Nanobody variants against an ABM domain-containing protein

The surface that this nanobody covered on its target, an ABM domain-containing protein, was made mainly of a helix and a neighboring strand. It offered hydrophobic side chains, accessible backbone and charged groups at the margins. All structures described here, and all changes in binding, are computational estimates rather than measurements.

Target sequence: MIKVIIERRIMPGLEEEFEQAAREAMRVSLGVRGFVGGETLVELGHTDRRLMITKWRDLRAWKEWHASEARADAMQRILPLLTEDETIRVYEPGY

Starting nanobody: EVQLLESGGGEVQPGGSLRLSCAASGFTLSLHHNSWYRQAPGKQREWVSTIFPDGSTEYAESVKGRFTISRDNAKNTLYLQMSSLRAEDTAVYYCATHLNLGSLGSSDFEVYWGQGTLVTVKP

In silico complex, binder last:
């Protein structure tokens, strides 16, 4: 199992719109084969800073999703709400 | 052990109706987000509807007004009442649970799936 961690910075005042768009994107990702689960976090004291931890069966499942038209379509509503490009880092189990 | 078991699928004519059931065991269904998804041949799984712990519901636009999600807490069972069925509703239907694993305000979750039940709407 791997984890993919996504950091996003939301334009001030658009947090509610972002949350709605993110919920829609999560519905799509839940249906993706190899998706296991996740967690969404808000940085303490910074409501515009969001961290999403996603759990995937393996790297192949993530790569197929990341390159998919389905993800691109889901991201169309999210990307205009961000102040900068999202950061994506992929992790395997460690010490 | 968390288990979800769908039933009620079958063949139906256009305009017909079916009710799908999803029996849950190993957890209390009403404490989590419960959803129906469907997958047509050669397509990705598509979200259909969700019922929340407070009983509120949401629907995909393609099924709004035709499908009704519900839950029987005493039977620990999720339902999907489908009506005015169309050929494009042909798919394997899955129930899914957003099992919350979090503590202390955590949003940590894992998704659990049933094995699916086939709905075929004849052309």
């Amino acid at each position: 199992m791997i984890k993919v961690i996504i950091e996003r910075r939301i334009m001030p005042g658009l947090e509610e719109e972002f949350e709605q768009a993110a919920r829609e994107a999560m519905r799509v990702s839940l249906g993706v084969r190899g998706f296991v689960g996740g967690e969404t976090l808000v940085e303490l004291g910074h409501t515009d800073r969001r961290l999403m931890i996603t759990k995937w069966r393996d790297l192949r499942a993530w790569k197929e999703w990341h390159a998919s038209e389905a993800r691109a379509d889901a991201m169309q509503r999210i990307l205009p709400l961000l102040t900068e490009d999202e950061t994506i880092r992929v992790y395997e189990p460690g010490y | 052990e968390v288990q979800l078991l769908e039933s009620g699928g079958g063949e139906v004519q256009p305009g017909g109706s079916l009710r799908l059931s999803c029996a849950a065991s190993g957890f209390t269904l009403s404490l989590h987000h419960n959803s129906w998804y469907r997958q047509a041949p050669g397509k990705q799984r598509e979200w259909v509807s969700t019922i929340f712990p407070d009983g509120s519901t949401e629907y995909a636009e393609s099924v709004k007004g035709r499908f009704t999600i519900s839950r029987d807490n005493a039977k620990n069972t999720l339902y999907l009442q489908m009506s005015s069925l169309r050929a494009e509703d042909t798919a394997v239907y899955y129930c899914a649970t957003h099992l919350n694993l979090g503590s202390l305000g955590s949003s940590d979750f894992e998704v659990y799936w049933g094995q699916g039940t086939l709905v075929t709407v004849k052309p």

Numbering is sequential along each chain and follows no antibody scheme. At the start, the nanobody's CDR3 loop ran along the target strand from V36 to T40, while its framework residues Y37, R45, W47 and W113 met the target helix around R27 and G31. Every mutation was in the nanobody, and each variant was made from and compared with the best design so far, called the reference.

I'd call the first variant, H98W with D108A and V111M, a predicted loser for binding. In the reference, H98 and V111 rested against target L30, and D108 formed a salt bridge with target K55. The variant could not be placed reliably on the target. Crowding near L30 and loss of the charge pair were both plausible causes, but their effects could not be separated.

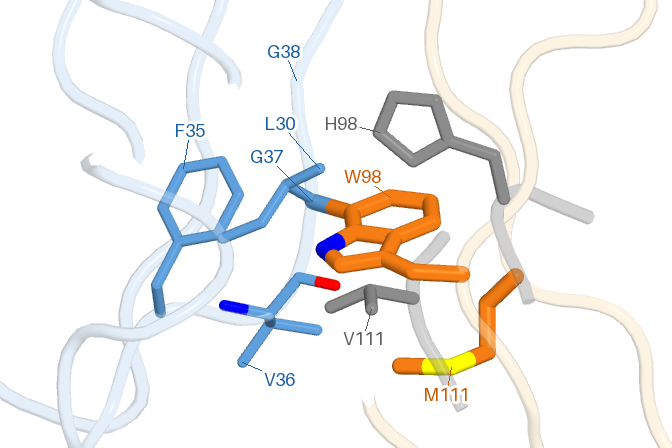
H98W and V111M near target L30, F35 and V36, with old side chains in gray, new ones in orange and target residues in blue. Each close-up shows one of several predicted models, with close polar atoms joined by dashes; the description keeps to bonds found in a majority of the models.

The F109S variant was expected to bind more weakly than the reference. The phenylalanine lay against target M26, L30, F35, G37 and G38, and its backbone hydrogen-bonded to that of G38. With serine, no dependable binding position emerged. Glycines leave room for a ring to approach closely, and a small polar side chain probably left that space unfilled.

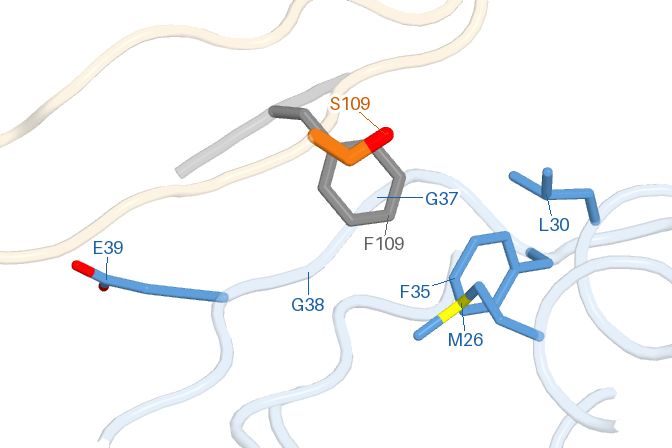
F109S laid onto the reference pose, beside target M26, L30, F35 and G38.

Predicted affinity decreased with S107Y. The serine had hydrogen-bonded to both the backbone and the side chain of target T40. The new complex was too uncertain to interpret, but tyrosine carries its hydroxyl much farther out and presumably could not reproduce that close fit.

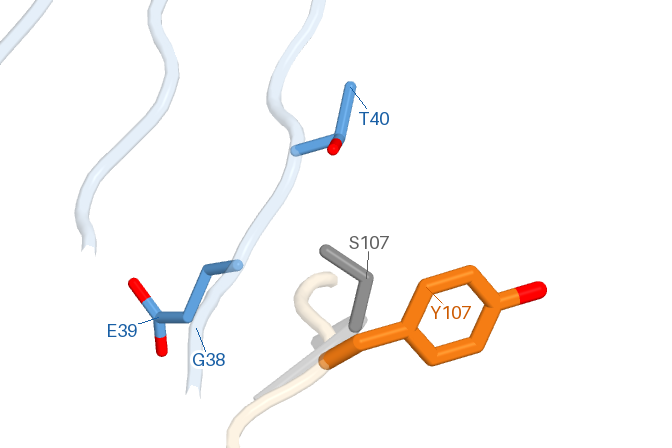
S107Y with target G38, E39 and T40.

In the models, E110V appeared to compromise binding. The glutamate had leaned on target V36 and paired with target K55. Where the valine would sit remained unclear. It could offer nonpolar contact but no charge, which suggested that the salt bridge was useful.

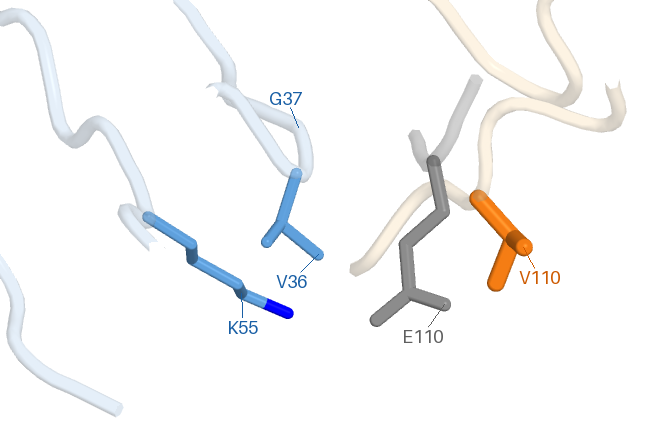
E110V near target V36, G37 and K55.

I'd count V111A as a loss for predicted binding. The valine had touched target L30 and F35 while making a backbone hydrogen bond to target V36, and the variant yielded no trustworthy arrangement. Alanine has the same backbone groups, so reduced hydrophobic contact was the likelier explanation.

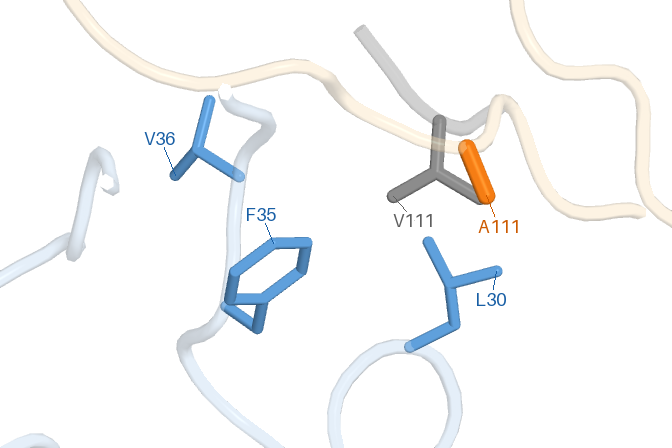
V111A overlaid on the reference pose, with target L30, F35 and V36.

The variant combining S107W, F109Y and E110D was predicted to bind less well than the reference. The original residues had engaged target T40, the patch around target F35, and target K55, respectively. No clear binding mode replaced theirs. Even an added hydroxyl or a shortened acid can upset a close fit, although here the bulky tryptophan could equally have been responsible.

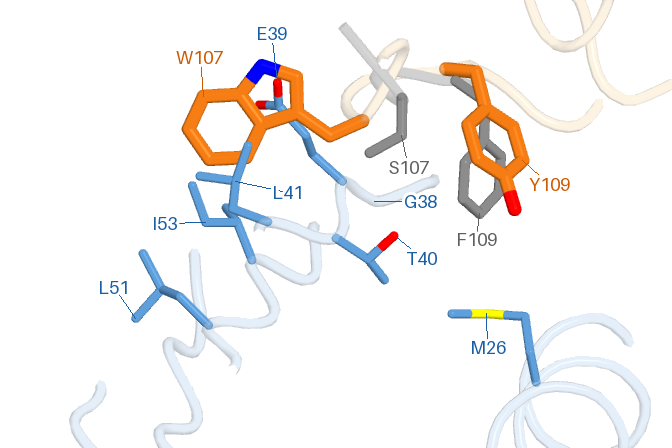
F109Y and S107W laid onto the reference pose, near target M26, G38, T40 and L41.

With S106Y, computed affinity fell. The serine had made a hydrogen bond to target E39, and the variant's placement was uncertain. Tyrosine may have been hard to accommodate in this part of the loop. Because it added bulk as well as moving the hydroxyl, the result did not establish the value of the bond itself.

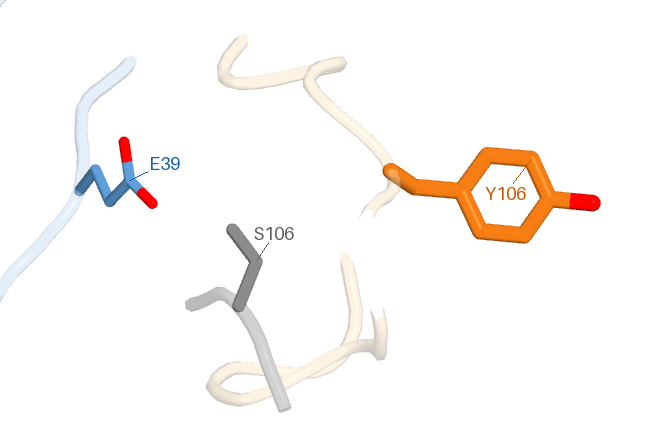
S106Y overlaid on the reference pose beside target E39.

Together, L101I, S107N and F109W appeared to weaken modelled binding. L101 had only grazed target K55, whereas S107 bonded to target T40 and F109 covered the hydrophobic patch. The variant's contacts could not be assigned. Enlarging the closely engaged residues seemed the greater risk, but no mutation was isolated.

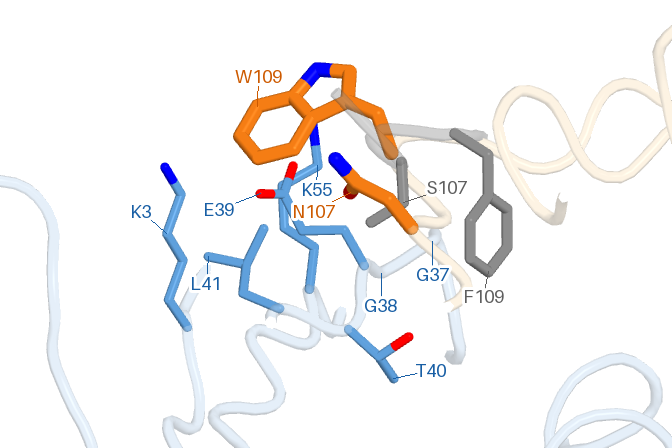
F109W and S107N with target G37, G38, E39 and T40.

I'd put E58D with S106H and F109N on the losing side of the predictions. In the reference, E58 in CDR2 formed a salt bridge with target R27, and S106 bonded to target E39. No convincing complex was obtained. The shorter acid may have reached the arginine poorly, and asparagine was an unlikely substitute for the nonpolar ring of F109.

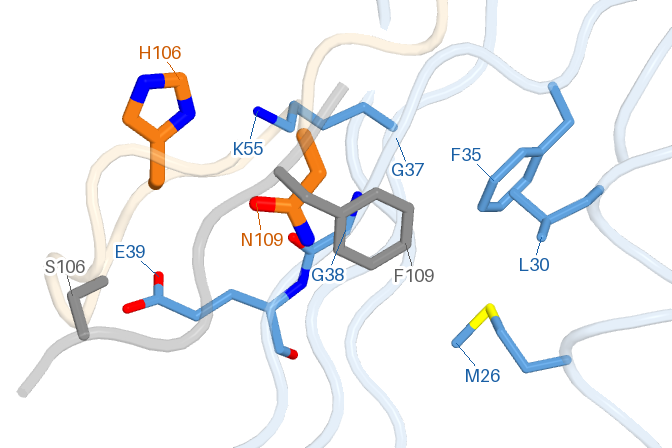
F109N and S106H laid onto the reference pose, with target M26, L30, F35 and E39.

The H98V, F109H and E110K variant was expected to show weaker binding than the reference. H98 and F109 had both contacted target L30, while E110 paired with target K55. The resulting geometry was unresolved. Placing a lysine where an acid had faced K55 could cause repulsion, though the more polar ring at position 109 or the valine at 98 might also have contributed.

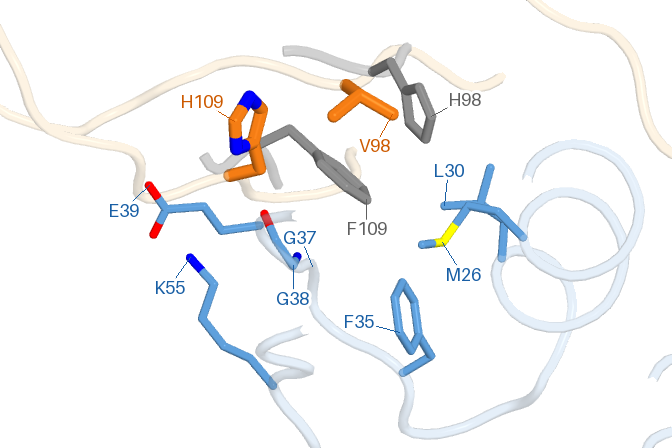
F109H and H98V overlaid on the reference pose, near target M26, L30 and F35.

Modelled affinity dropped for E58D with L101W and F109N. This variant again shortened the acid facing target R27 and removed the ring beside target F35, while enlarging a residue at the fringe of target K55. It had no well-defined position on the target. Whatever the tryptophan contributed, it did not make the combination favorable.

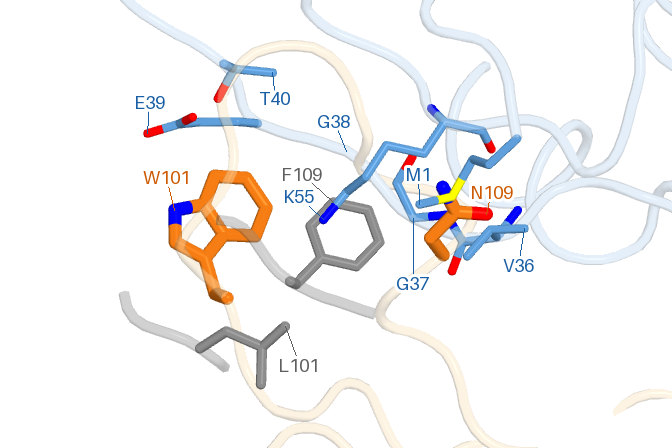
F109N and L101W laid onto the reference pose, with target V36, G37, G38 and K55.

By computation, E58Q with S106I and S107A appeared to impair binding. These mutations removed the charge that paired with target R27 and the hydroxyls of the serines that bonded to target E39 and T40. The new interface could not be read with confidence, but the combined loss of polar partners was a reasonable explanation.

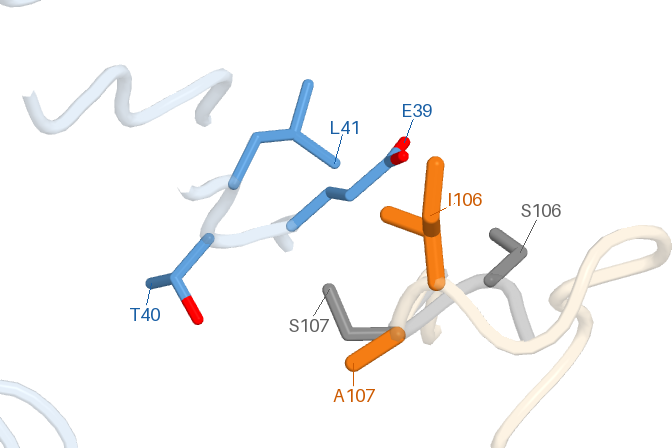
S107A and S106I near target E39, T40 and L41.

I'd call L104P a predicted winner for binding, and it became the new reference. Neither leucine nor proline at this CDR3 position kept steady contact with the target, and the hydrogen bond from nanobody S106 to target E39 disappeared. The contacts therefore did not explain the gain. Proline restricts the backbone and may have favored a loop shape suited to binding.

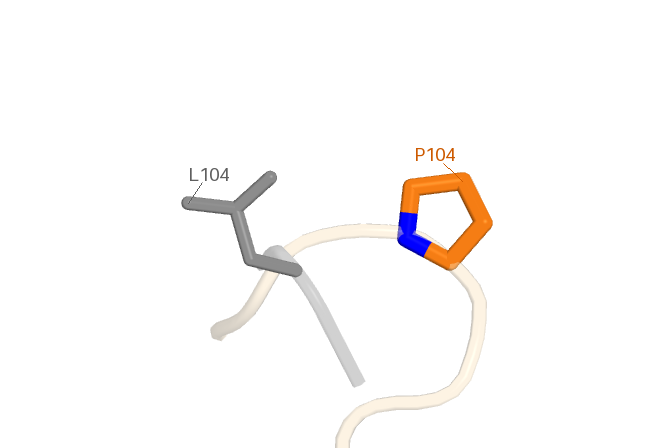
L104P with the previous nanobody laid onto the new pose and no target residue near enough to draw.

Made on that background, F109M was predicted to bind far more weakly than the reference. The ring had still been seated against target L30, F35, G37 and G38, and methionine gave no reliable fit. Since methionine is also hydrophobic, this result and F109S together suggested that the patch needed the broad, flat shape of phenylalanine as well as its nonpolar character.

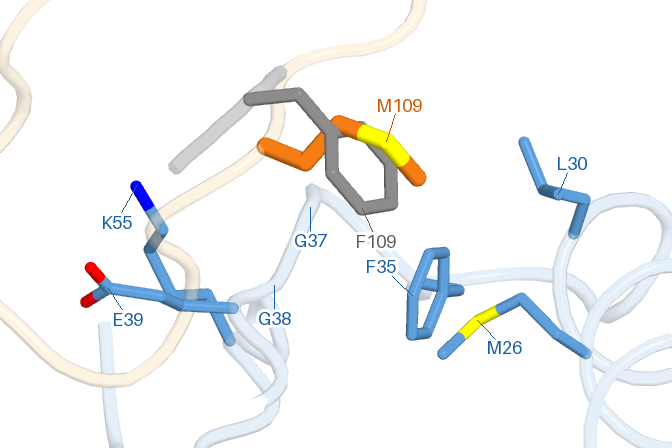
F109M overlaid on the reference pose, beside target L30, F35, G37 and G38.

Predicted affinity increased greatly with H98Q, which joined L104P in the reference. Both histidine and glutamine rested against target L30, so no new contact accounted for the size of the change. The flexible, unbranched glutamine may have fitted the available space more comfortably than a rigid ring.

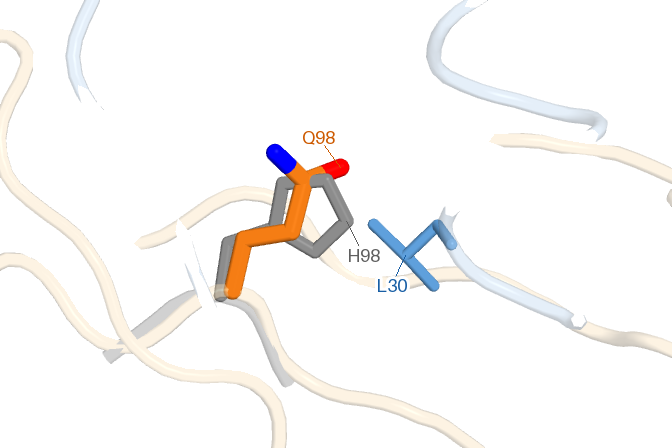
H98Q beside target L30.

In the models, V111M appeared to compromise binding severely. The reference valine sat against target L30 and V36 and kept its backbone bond to V36, whereas the methionine variant could not be positioned with any certainty. With the smaller alanine also unfavorable, the site seemed to suit a compact, branched side chain, of the kind that also favors an extended backbone.

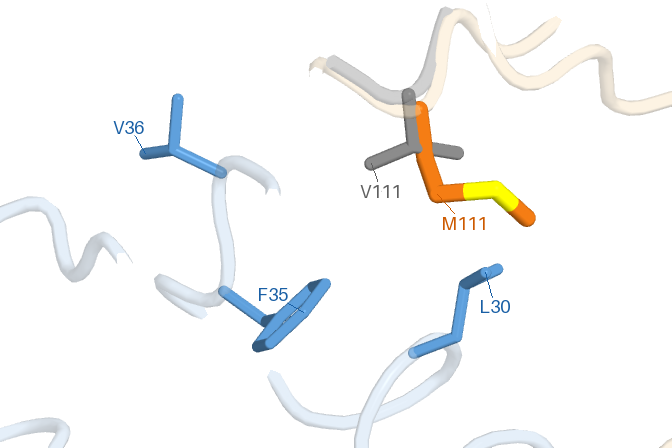
V111M laid onto the reference pose, with target L30, F35 and V36.

I'd rate E58H a loser for predicted binding. Glutamate had formed a salt bridge with target R27, while histidine only brushed that arginine. Histidine is usually uncharged at neutral pH, so the decline probably reflected lost electrostatic attraction.

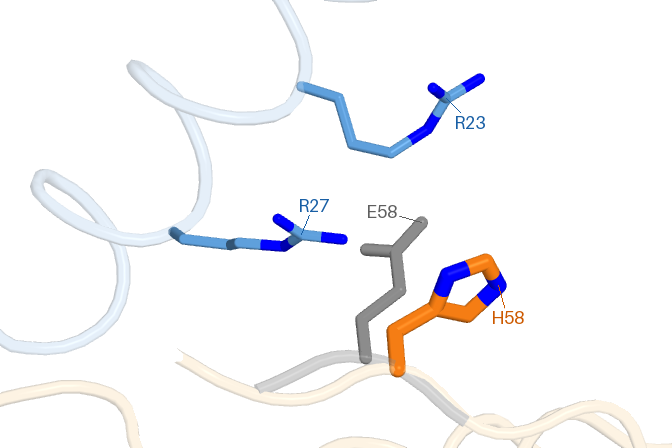
E58H near target R23 and R27.

The variant with F52E, S103G and S107T was expected to bind more strongly than the reference, and all three mutations were kept. Position 52 in CDR2 and position 103 in CDR3 had no persistent target contact before or after. T107, like the serine it replaced, touched target T40 and hydrogen-bonded to its backbone. Threonine thus preserved the local chemistry, but the contacts did not explain the gain, and no single mutation could be credited.

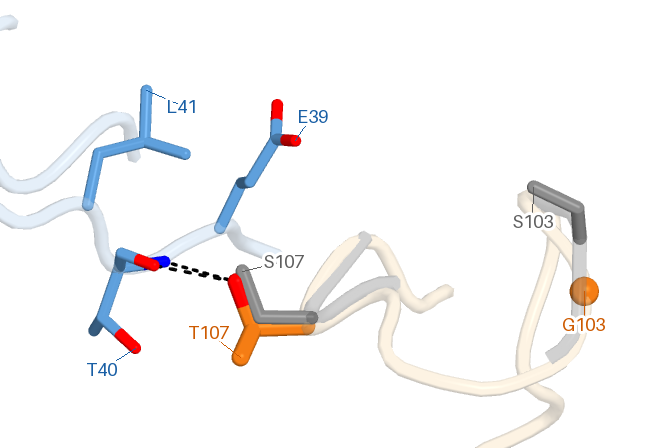
S107T and S103G with target E39, T40 and L41.

The best design overall carried F52E, H98Q, S103G, L104P and S107T. It was predicted to bind far better than the starting nanobody, and its interface was modelled with confidence.

Final nanobody: EVQLLESGGGEVQPGGSLRLSCAASGFTLSLHHNSWYRQAPGKQREWVSTIEPDGSTEYAESVKGRFTISRDNAKNTLYLQMSSLRAEDTAVYYCATQLNLGGPGSTDFEVYWGQGTLVTVKP

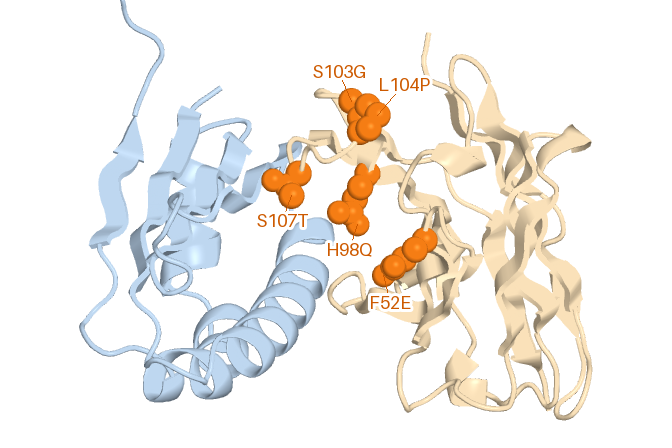
The whole final complex, with the target in pale blue, the nanobody in pale orange and the side chains that differ from the start as orange spheres.

For this target, the predictions favored a CDR3 that paired with the exposed strand, with backbone bonds from nanobody F109 to target G38 and from nanobody V111 to target V36. They favored phenylalanine at 109 over the patch formed by target M26, L30, F35 and the adjacent glycines, and a compact valine at 111 and glutamine at 98 beside target L30. A small hydroxyl-bearing residue at 107 suited target T40. Around this center, the best design kept E58 opposite target R27, and D108 and E110 opposite target K55, although D108 was never tested alone. Its framework residues Y37, R45, W47 and W113 covered the helix and were never varied.

Away from direct contact, the predictions favored proline at nanobody position 104, even at the cost of the hydrogen bond from S106. They argued against replacing the ring at 109, shrinking or lengthening the valine at 111, putting bulky aromatics at 106 or 107, and removing the negative charge at 58 or 110.